Nanobody design review: a DUF2294 domain-containing protein

The nanobody covers a surface formed by the target's N-terminal helix, a later helix with the loop that follows it, and a stretch near the C-terminus. The target, possibly one domain of a larger chain, is a DUF2294 domain-containing protein from the Terrabacteria group. All structures here are computed, and each mutation's effect on binding is judged from those predicted complexes, with nothing measured.

Target sequence: MSKISIATEQLEKILSPKIKSIYKKQLEHQLSNISYRLFERTLVVILEGTVTPPEQLLKQSNCQQLAEQVRRAIDRIIQPQIKTTIEEAMNVKVIDFLSDTTIDTNRTAAIAIFEFHPKTDSDEK

Starting nanobody: QVQLVESGGGLVQAGGSLRLSCAASGSILIGNKIGWYRQAPGKQRELVAAIDPFDDINYADSVKGRFTLSRDNAKNTVYLQMNSLKPEDTAVYYCNVSGRHEYWGQGTQVTVSS

A model of the two together, with the target as the first chain:
Amino acid sequence: MSKISIATEQLEKILSPKIKSIYKKQLEHQLSNISYRLFERTLVVILEGTVTPPEQLLKQSNCQQLAEQVRRAIDRIIQPQIKTTIEEAMNVKVIDFLSDTTIDTNRTAAIAIFEFHPKTDSDEK
Amino acid sequence: QVQLVESGGGLVQAGGSLRLSCAASGSILIGNKIGWYRQAPGKQRELVAAIDPFDDINYADSVKGRFTLSRDNAKNTVYLQMNSLKPEDTAVYYCNVSGRHEYWGQGTQVTVSS
């Protein structure tokens, strides 16, 4: 418990301001919460409140398919920036970045899988 | 920007103990391979101890049972407890953090007198 809590607090301090800034700058949108779980070489990030008001309006107006198209486009633009933020802030290489958004529950989940480096640069020769 | 600062080196009698510390800027200890290397004059740098991102620790055979690697993620610090020191442990000890990029400290001298 305490080791997990300490890692989560460190991740919140380092990552949350940067990720919130992406949404603020790109979409003028404020997230409600970001949660982190780190285990082995995997980081799970849960972003609450990622669905924007125009998307909610489209869903409410029986334009479900268009809302989904808009969401896919937003995610394609935003998620690489989240991946890069994680790589730079944690000094890790992300070999897989998987994400999806549930519009109905206003939540985005992302999973970053880190590369495991069994050798140093000096050993590669 | 990442910086590693080693401390805790010095002169010690054979059989004595030292604790080395490596303080890292930022929170780069999570998810990175972290370790200590040493280099004696005229010799190649060698691994002393490293902890991988999965918390598995690997020690050089020459230090097993005498040295203990640990980390404190809240303080962004890695420690090397060196017990039962021998003159052959005399070297400059370097902290290394390896992930997307590799970072080295400036080194701290450990001298073990007989």
């Amino acid at each position: 418990m305490s080791k997990i809590s300490i890692a989560t607090e460190q991740l919140e301090k380092i990552l949350s301001p940067k990720i919130k800034s992406i949404y603020k700058k790109q979409l003028e949108h404020q997230l409600s919460n970001i949660s982190y779980r780190l285990f082995e070489r995997t980081l799970v990030v849960i972003l609450e409140g990622t669905v924007t008001p125009p998307e909610q309006l489209l869903k409410q107006s029986n334009c479900q398919q268009l809302a989904e198209q808009v969401r896919r486009a937003i995610d394609r633009i935003i998620q690489p920036q989240i991946k890069t933020t994680i790589e730079e802030a944690m000094n890790v290489k992300v070999i897989d970045f998987l994400s999806d958004t549930t519009i109905d529950t206003n939540r985005t989940a992302a999973i970053a899988i880190f590369e495991f480096h069994p050798k140093t640069d000096s050993d590669e020769k | 920007q990442v910086q590693l600062v080693e401390s805790g080196g010095g002169l010690v009698q054979a059989g004595g103990s030292l604790r080395l510390s490596c303080a890292a800027s930022g929170s780069i200890l999570i998810g990175n391979k972290i370790g200590w290397y040493r280099q004696a004059p005229g010799k190649q740098r060698e691994l002393v101890a490293a902890i991988d991102p999965f918390d598995d620790i690997n020690y050089a055979d020459s230090v097993k049972g005498r040295f203990t690697l640990s980390r404190d993620n809240a303080k962004n610090t890695v420690y090397l407890q060196m017990n039962s020191l021998k003159p052959e442990d005399t070297a400059v000890y370097y902290c290394n953090v390896s992930g997307r990029h590799e970072y080295w400290g400036q080194g701290t001298q450990v001298t073990v007198s007989s």

Numbering runs sequentially along each chain, without an antibody scheme. Initially, the nanobody's CDR1 lies against target Gln10, Ile14, Met90 and Asn91, its CDR2 against Glu40, Arg41 and Phe116, and its CDR3 against Glu87, Asn91 and Val92. Each variant is built on the best design so far and compared with it.

H101P, in CDR3, comes out behind the starting design in the prediction. Nanobody His101 hydrogen-bonds through its backbone to target Asn91, whereas the variant has no reliable docked position. Proline lacks a backbone NH and restricts the chain's shape, and either property could disrupt that bond.

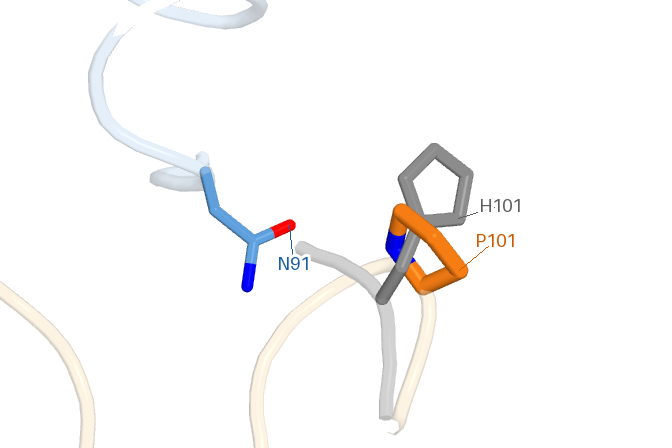
H101P beside target Asn91, laid onto the earlier design's pose, with the old side chain gray, the new one orange and target residues blue. Each close-up shows one of several predicted models, with close polar atoms joined by dashes; the text goes by what most predictions agree on, which may be fewer bonds.

S27G and N32A in CDR1, with G99N in CDR3, underperform in silico. Beforehand, Ser27 rests on target Ile14, Gly99 only grazes the target, and Asn32 hydrogen-bonds to target Asn91 and the Met90 backbone. Alanine cannot make those side-chain bonds, which is a plausible cause, but the variant cannot be placed confidently and the mutations cannot be separated.

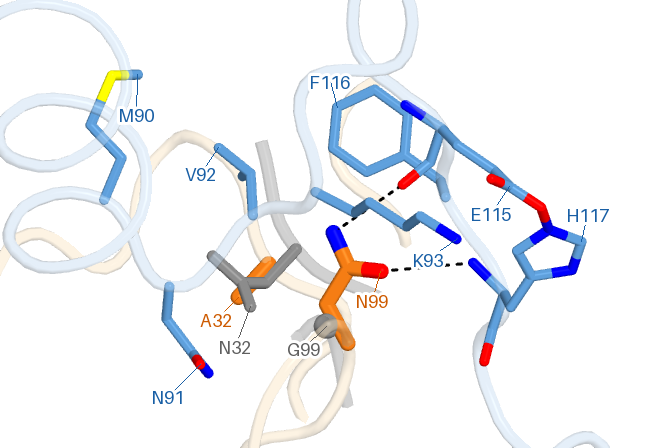
G99N and N32A near target Met90, Asn91, Val92 and His117.

I30D, alone in CDR1, falls behind in the prediction. Nanobody Ile30 lies against Gln10 on the target's first helix, and with aspartate the docking becomes uncertain. A short, charged side chain is probably a poor substitute for hydrocarbon here, since it is costly to shield from water.

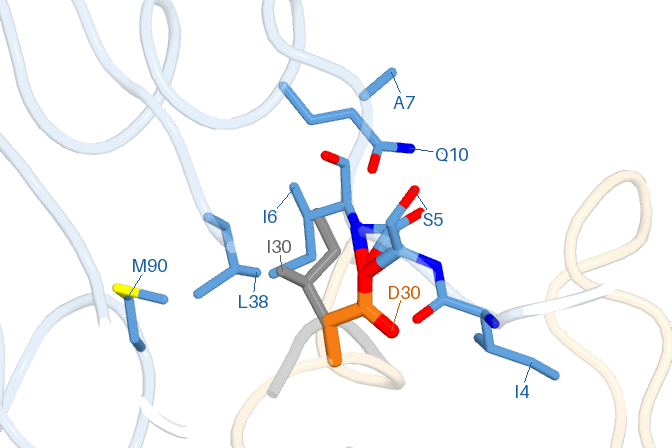
I30D near target Ala7, Gln10, Leu38 and Met90.

I30R in CDR1 with R100M in CDR3 underperforms in silico. The pair puts a charge where Ile30 meets target Gln10 and removes one where Arg100 lies across target Glu87, Asn91 and Val92. No dependable complex emerges. Methionine could in principle keep Arg100's backbone bond to Asn91, so one or both side-chain changes are the likelier cause.

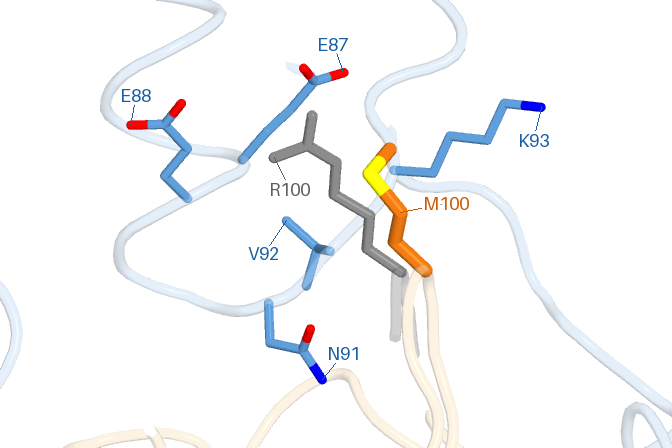
R100M near target Glu87, Asn91 and Val92, laid onto the earlier design's pose.

The CDR1 pair G31R and N32L comes out behind in the prediction. Gly31, which just brushes target Val92, gains a long charged side chain. Leucine is close to Asn32 in size but has no amide to offer target Met90 and Asn91. Crowding or lost hydrogen bonds could explain why the model finds no settled placement.

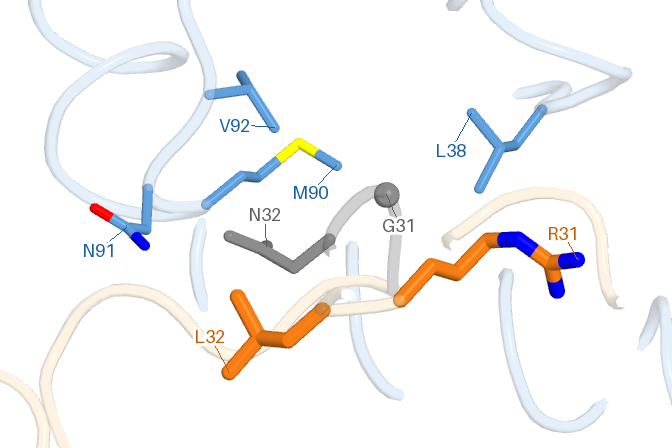
N32L and G31R near target Met90, Asn91 and Val92, laid onto the earlier design's pose.

Combining I28V and N32R in CDR1 with F54L in CDR2 gives a variant that underperforms in silico. It shortens Ile28, which touches target Asn91, replaces Asn32's compact amide, and removes the ring that Phe54 sets against target Glu40, Arg41 and Phe116. The docking is too uncertain to show which matters, and the starting design remains the best so far.

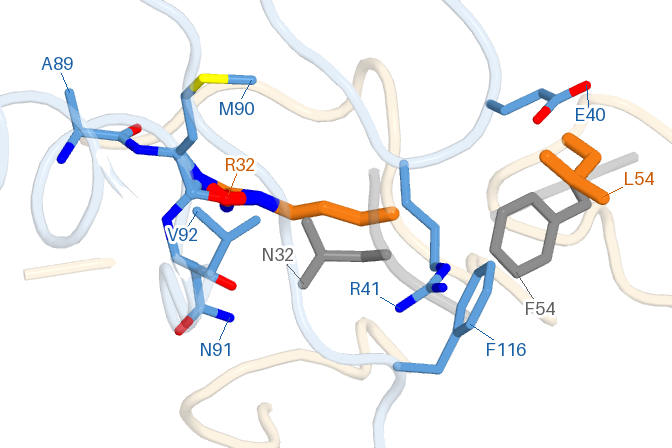
N32R and F54L near target Arg41, Met90, Asn91 and Phe116.

S27L, in CDR1, comes out ahead in the prediction. Where Ser27 touches target Ile14, Leu27 lies against target Asn91, and the nanobody shifts. Its Ile28 leaves Asn91 for the target's Leu11 and Ile14 and forms a backbone-to-backbone hydrogen bond with Ala89. The gain probably comes from seating Ile28 among hydrophobic residues, which seems to outweigh the lost contacts of Ile30 with target Gln10 and Phe54 with target Glu40. S27L is carried forward.

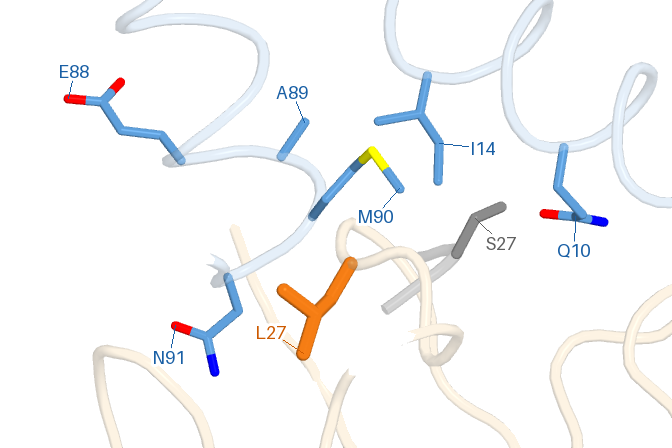
S27L near target Ile14, Ala89 and Asn91.

F54Y in CDR2 with H101R in CDR3 outperforms the S27L design in silico. The ring at 54 moves from target Phe116 to Lys119, where tyrosine's hydroxyl may suit the more polar surroundings. Arg101 keeps the backbone bond to target Asn91. Nanobody Gly31 gains a backbone bond with target His117, while Arg100 loses a salt bridge to target Glu87. Neither mutation can be credited alone, and both join the best design so far.

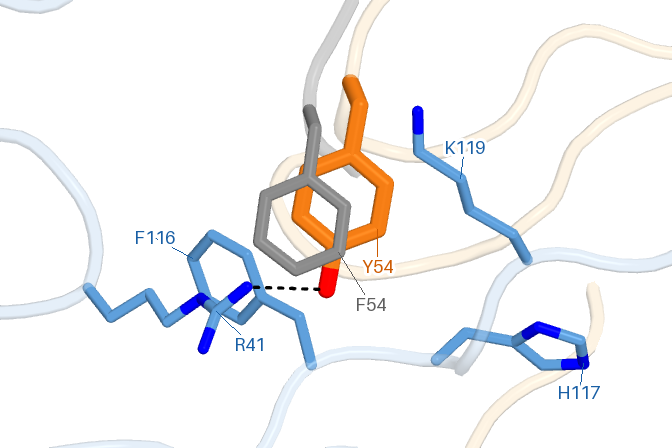
F54Y near target Arg41, Phe116, His117 and Lys119.

With G26L and N32S in CDR1, the variant lands far behind in the prediction. Ser32 still hydrogen-bonds to target Asn91 but loses Asn32's bond to the Met90 backbone, perhaps because it is too short. Leu26 reaches target Gln10, and in the shifted complex Leu27 takes over the target's Leu11 and Ile14 from Ile28. The new hydrophobic contacts apparently do not repay what is lost.

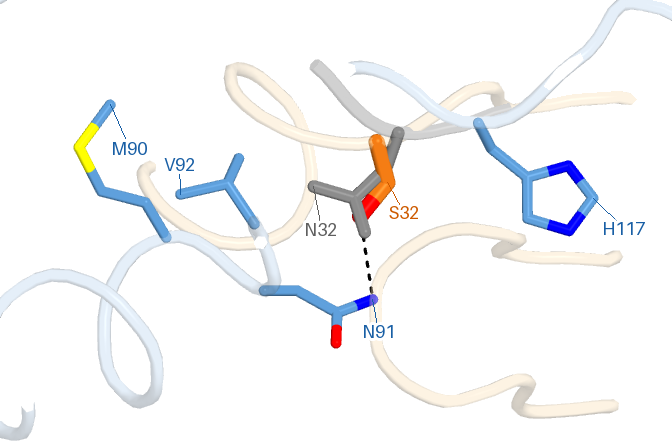
N32S near target Met90, Asn91, Val92 and His117.

G26L and L27F in CDR1, together with Y54L in CDR2, underperform in silico. Leu26 finds no lasting contact, Phe27 sits on target Gln10 and Ile14 instead of Asn91, and Leu54 trades target Lys119 for Phe116. The nanobody moves, and Ile28 loses target Leu11, Ile14 and its Ala89 backbone bond. Extra bulk just before Ile28 may displace it.

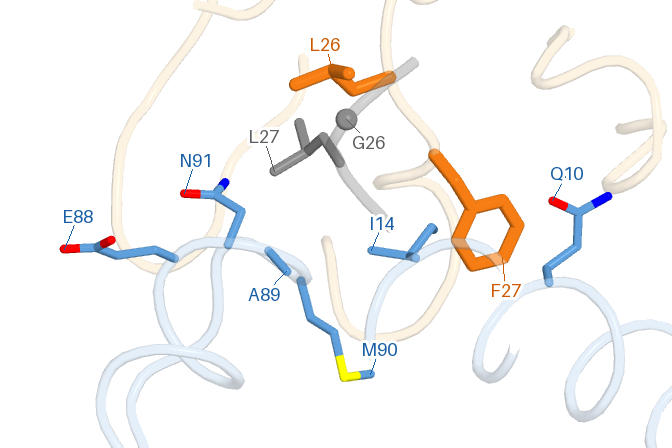
L27F and G26L near target Gln10, Ile14, Ala89 and Asn91.

I28N in CDR1, Y54L in CDR2 and R101S in CDR3 finish far behind in the prediction. As the nanobody shifts, Asn28 hydrogen-bonds to target Gln10 and still touches Ile14, but gives up Leu11, Met90 and the Ala89 backbone bond. An amide probably suits that greasy patch poorly. Leu54 moves to target Glu40 and Phe116, and Ser101 retains the backbone bond to target Asn91. Nanobody Gly31, Lys33 and Pro53 also lose target His117, so the cost may be shared.

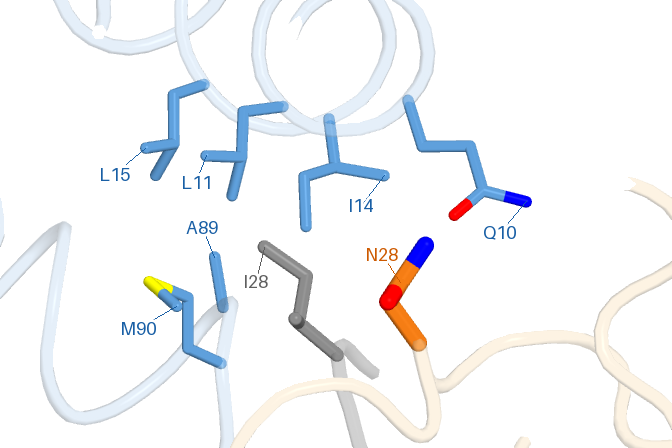
I28N near target Gln10, Leu11, Ile14 and Met90.

The CDR1 mutations N32F and K33R underperform by a wide margin in silico. Lys33 lies on target His117 and forms a salt bridge with Glu124, and arginine preserves its charge. Phenylalanine is the more drastic change, putting a large nonpolar ring where Asn32 bonds to target Met90 and Asn91. It is the likelier cause, though no trustworthy complex is available to check.

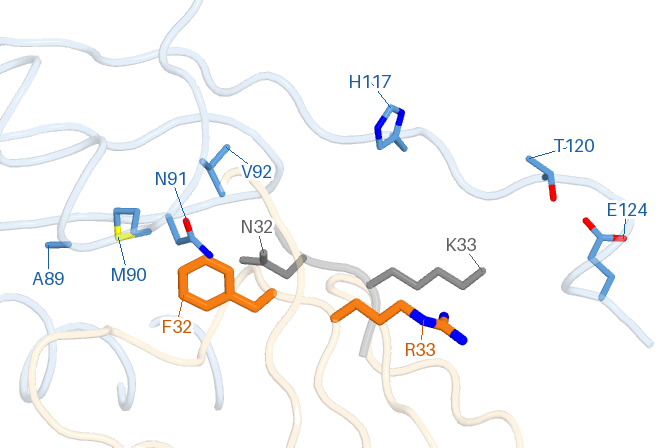
N32F and K33R near target Met90, Asn91, His117 and Glu124.

Y54R in CDR2 with R101K in CDR3 comes out behind in the prediction. Arg54 hardly reaches target Lys119, on which Tyr54 rests, and like charges may keep them apart. Lys101 preserves the backbone bond to target Asn91. Nanobody Ile30 picks up target Ala7, but Gly31, Lys33 and Pro53 let go of target His117.

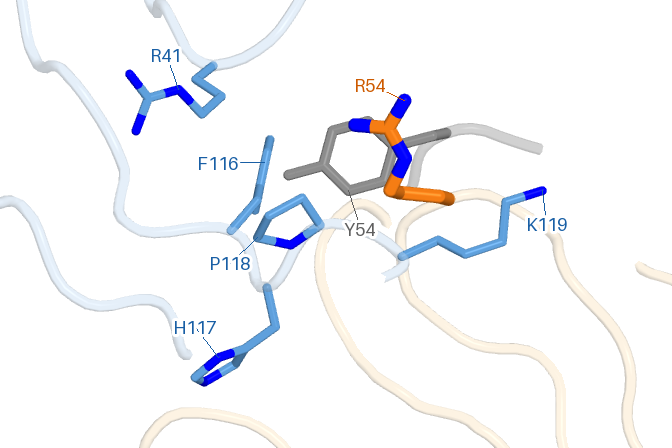
Y54R near target Arg41, Phe116, His117 and Lys119.

N32K in CDR1 paired with D56S in CDR2 trails far behind in the prediction. Lysine is long and charged, an unlikely match for Asn32's close bonds to target Met90 and Asn91, while serine cannot replace Asp56's salt bridge to target Lys119. Both may contribute, and the model gives no firm placement.

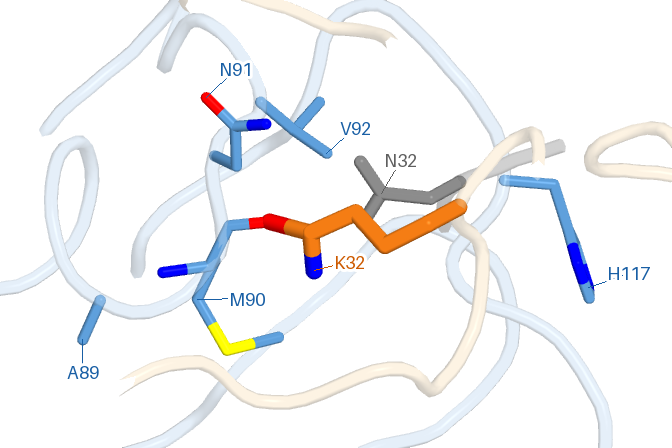
N32K near target Ala89, Met90, Asn91 and Val92.

A variant with I30F in CDR1, Y54F in CDR2 and G99P in CDR3 strongly underperforms in silico. Ile30 by now touches target Leu38 and Phe116, and Phe30 keeps only Leu38. Phe54 returns from target Lys119 to Phe116. Pro99 presses on target His117, which Gly99 merely grazes, while nanobody Gly31, Lys33 and Pro53 lose it. The added bulk may disturb the fit, but the contacts single out no one mutation.

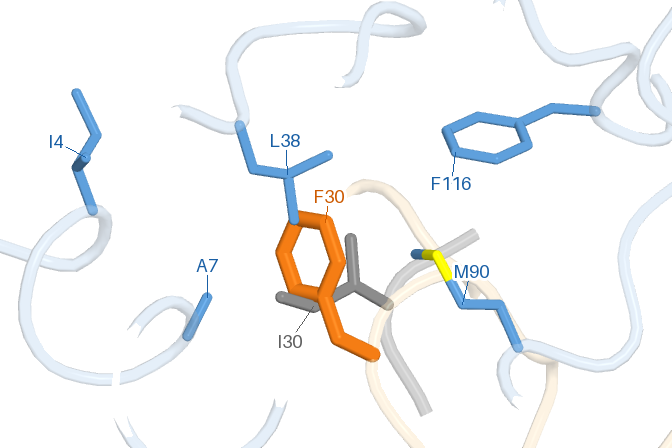
I30F near target Ala7, Leu38, Met90 and Phe116.

N32D in CDR1 with Y103F in CDR3 comes out far behind in the prediction. Position 103 only skims target Asn91 with either ring, which directs suspicion to position 32. Asp32 keeps its hold on Asn91 but loses the bond to the target's Met90 backbone. Aspartate has asparagine's shape without its NH2 donor, suggesting that this bond needs a donor for a backbone carbonyl. Nanobody Ile28 and Ile30 gain hydrophobic contacts, but Gly31, Lys33 and Pro53 again lose target His117.

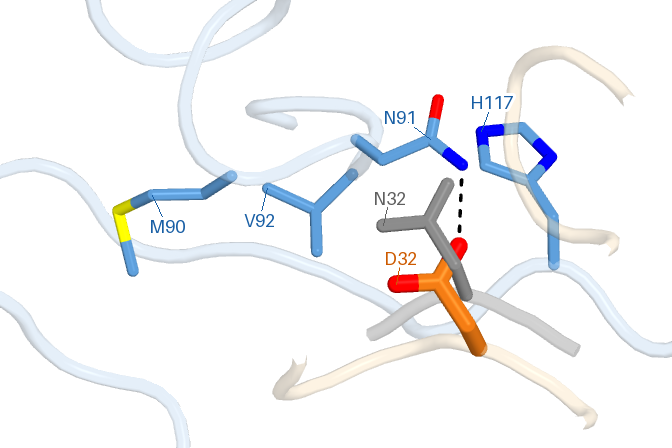
N32D near target Met90, Asn91, Val92 and His117.

G31T, K33H and I34V, all in CDR1, outperform the best design so far in silico. Thr31 gives up glycine's backbone bond with target His117, instead hydrogen-bonding to the Met90 backbone and resting on Phe116, which suits a side chain with both a hydroxyl and a methyl. His33 bonds to the target's His117 backbone and lies against Lys119, in place of Lys33's salt bridge to Glu124. Position 34 has no steady target contact either way.

The nanobody also shifts, bringing Ile28 onto target Gln10 and moving Ile30 from target Leu38 to Lys3 and Ala7. Pro53 leaves target His117, and Tyr54 leaves Lys119. The new side-chain bonds to the target's backbone plausibly explain the gain, though no mutation is isolated. All three are carried forward.

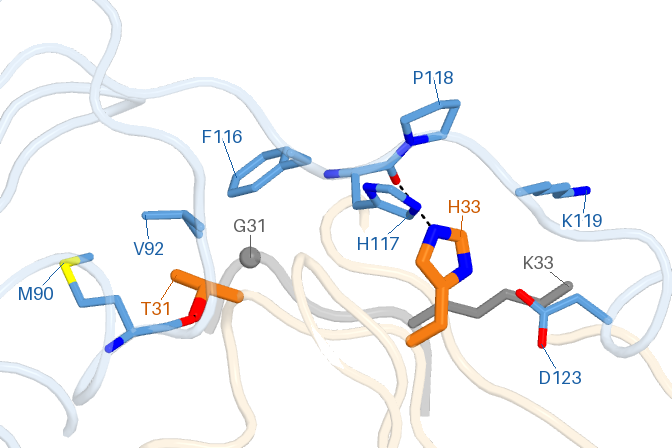
K33H and G31T near target Met90, Phe116, His117 and Lys119.

L27Y in CDR1 with R100P and Y103F in CDR3 falls far behind in the prediction. Tyr27 spreads over target Gln10, Leu11, Ile14, Leu38 and Met90 and bonds through its backbone to Ala89, while Phe103 and Arg101 draw closer to target Asn91. However, Pro100 loses Arg100's backbone hydrogen bonding to Asn91, as might be expected of a residue without an NH. Nanobody Ile28, Ile30 and Tyr54 also lose target Gln10, Lys3 and Arg41, respectively. Broader packing apparently fails to compensate.

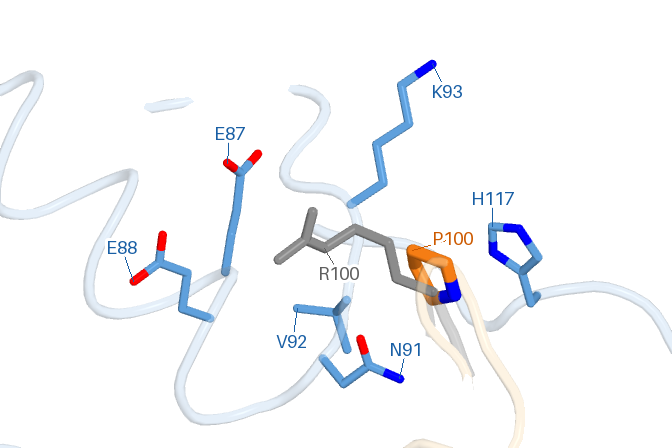
R100P near target Glu87, Asn91, Val92 and His117.

The best design overall carries S27L, G31T, K33H, I34V, F54Y and H101R. It comes out far ahead of the start in the prediction, with a confidently modelled interface.

Final nanobody: QVQLVESGGGLVQAGGSLRLSCAASGLILITNHVGWYRQAPGKQRELVAAIDPYDDINYADSVKGRFTLSRDNAKNTVYLQMNSLKPEDTAVYYCNVSGRREYWGQGTQVTVSS

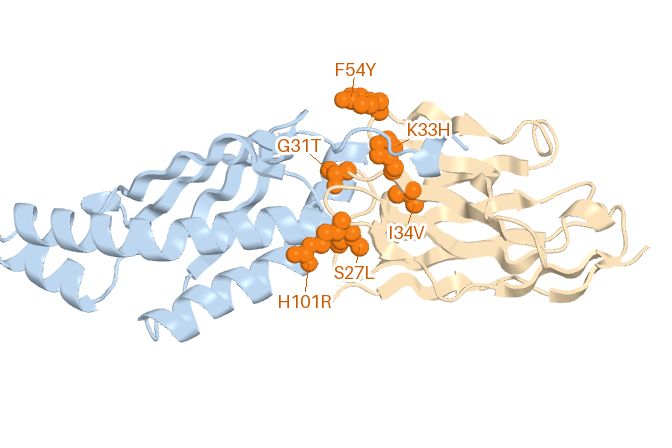
The whole final complex, with the target pale blue, the nanobody pale orange and side chains that differ from the start as orange spheres.

The predictions favor a binder anchored on the target's Ala89 to Val92 segment. Nanobody position 32 appears to need asparagine, whose amide bonds to both target Asn91 and the Met90 backbone. Every variant replacing it does worse, although each carries other mutations too. Thr31 adds a small hydroxyl-bearing side chain there, and positions 100 and 101, both arginine in the final design, hold Asn91 through their backbones.

Beside that anchor, the modelled target favors medium-sized aliphatic residues: nanobody Leu27 against target Ala89 and Asn91, Ile28 against Gln10, Leu11 and Met90, and Ile30 against Lys3 and Ala7. Around target Phe116, it takes rings that can also hydrogen-bond, with nanobody His33 reaching the His117 backbone and Tyr54 reaching Arg41. At the edges, nanobody Asp55 pairs with target Lys3, and framework Tyr37 bonds to target Ser122 and Asp123. Framework Arg71 sits near Lys3, a possible repulsion left untested.

The predictions argue against proline at nanobody position 101 and aspartate at 30. With less certainty, since they come from combined mutations, they also discourage proline at 100, leucine at 26, aromatic rings at 27 or 30, a polar residue at 28, and leucine or arginine at 54. Extra packing does not rescue the variants that give up hydrogen bonds to target Met90 or Asn91.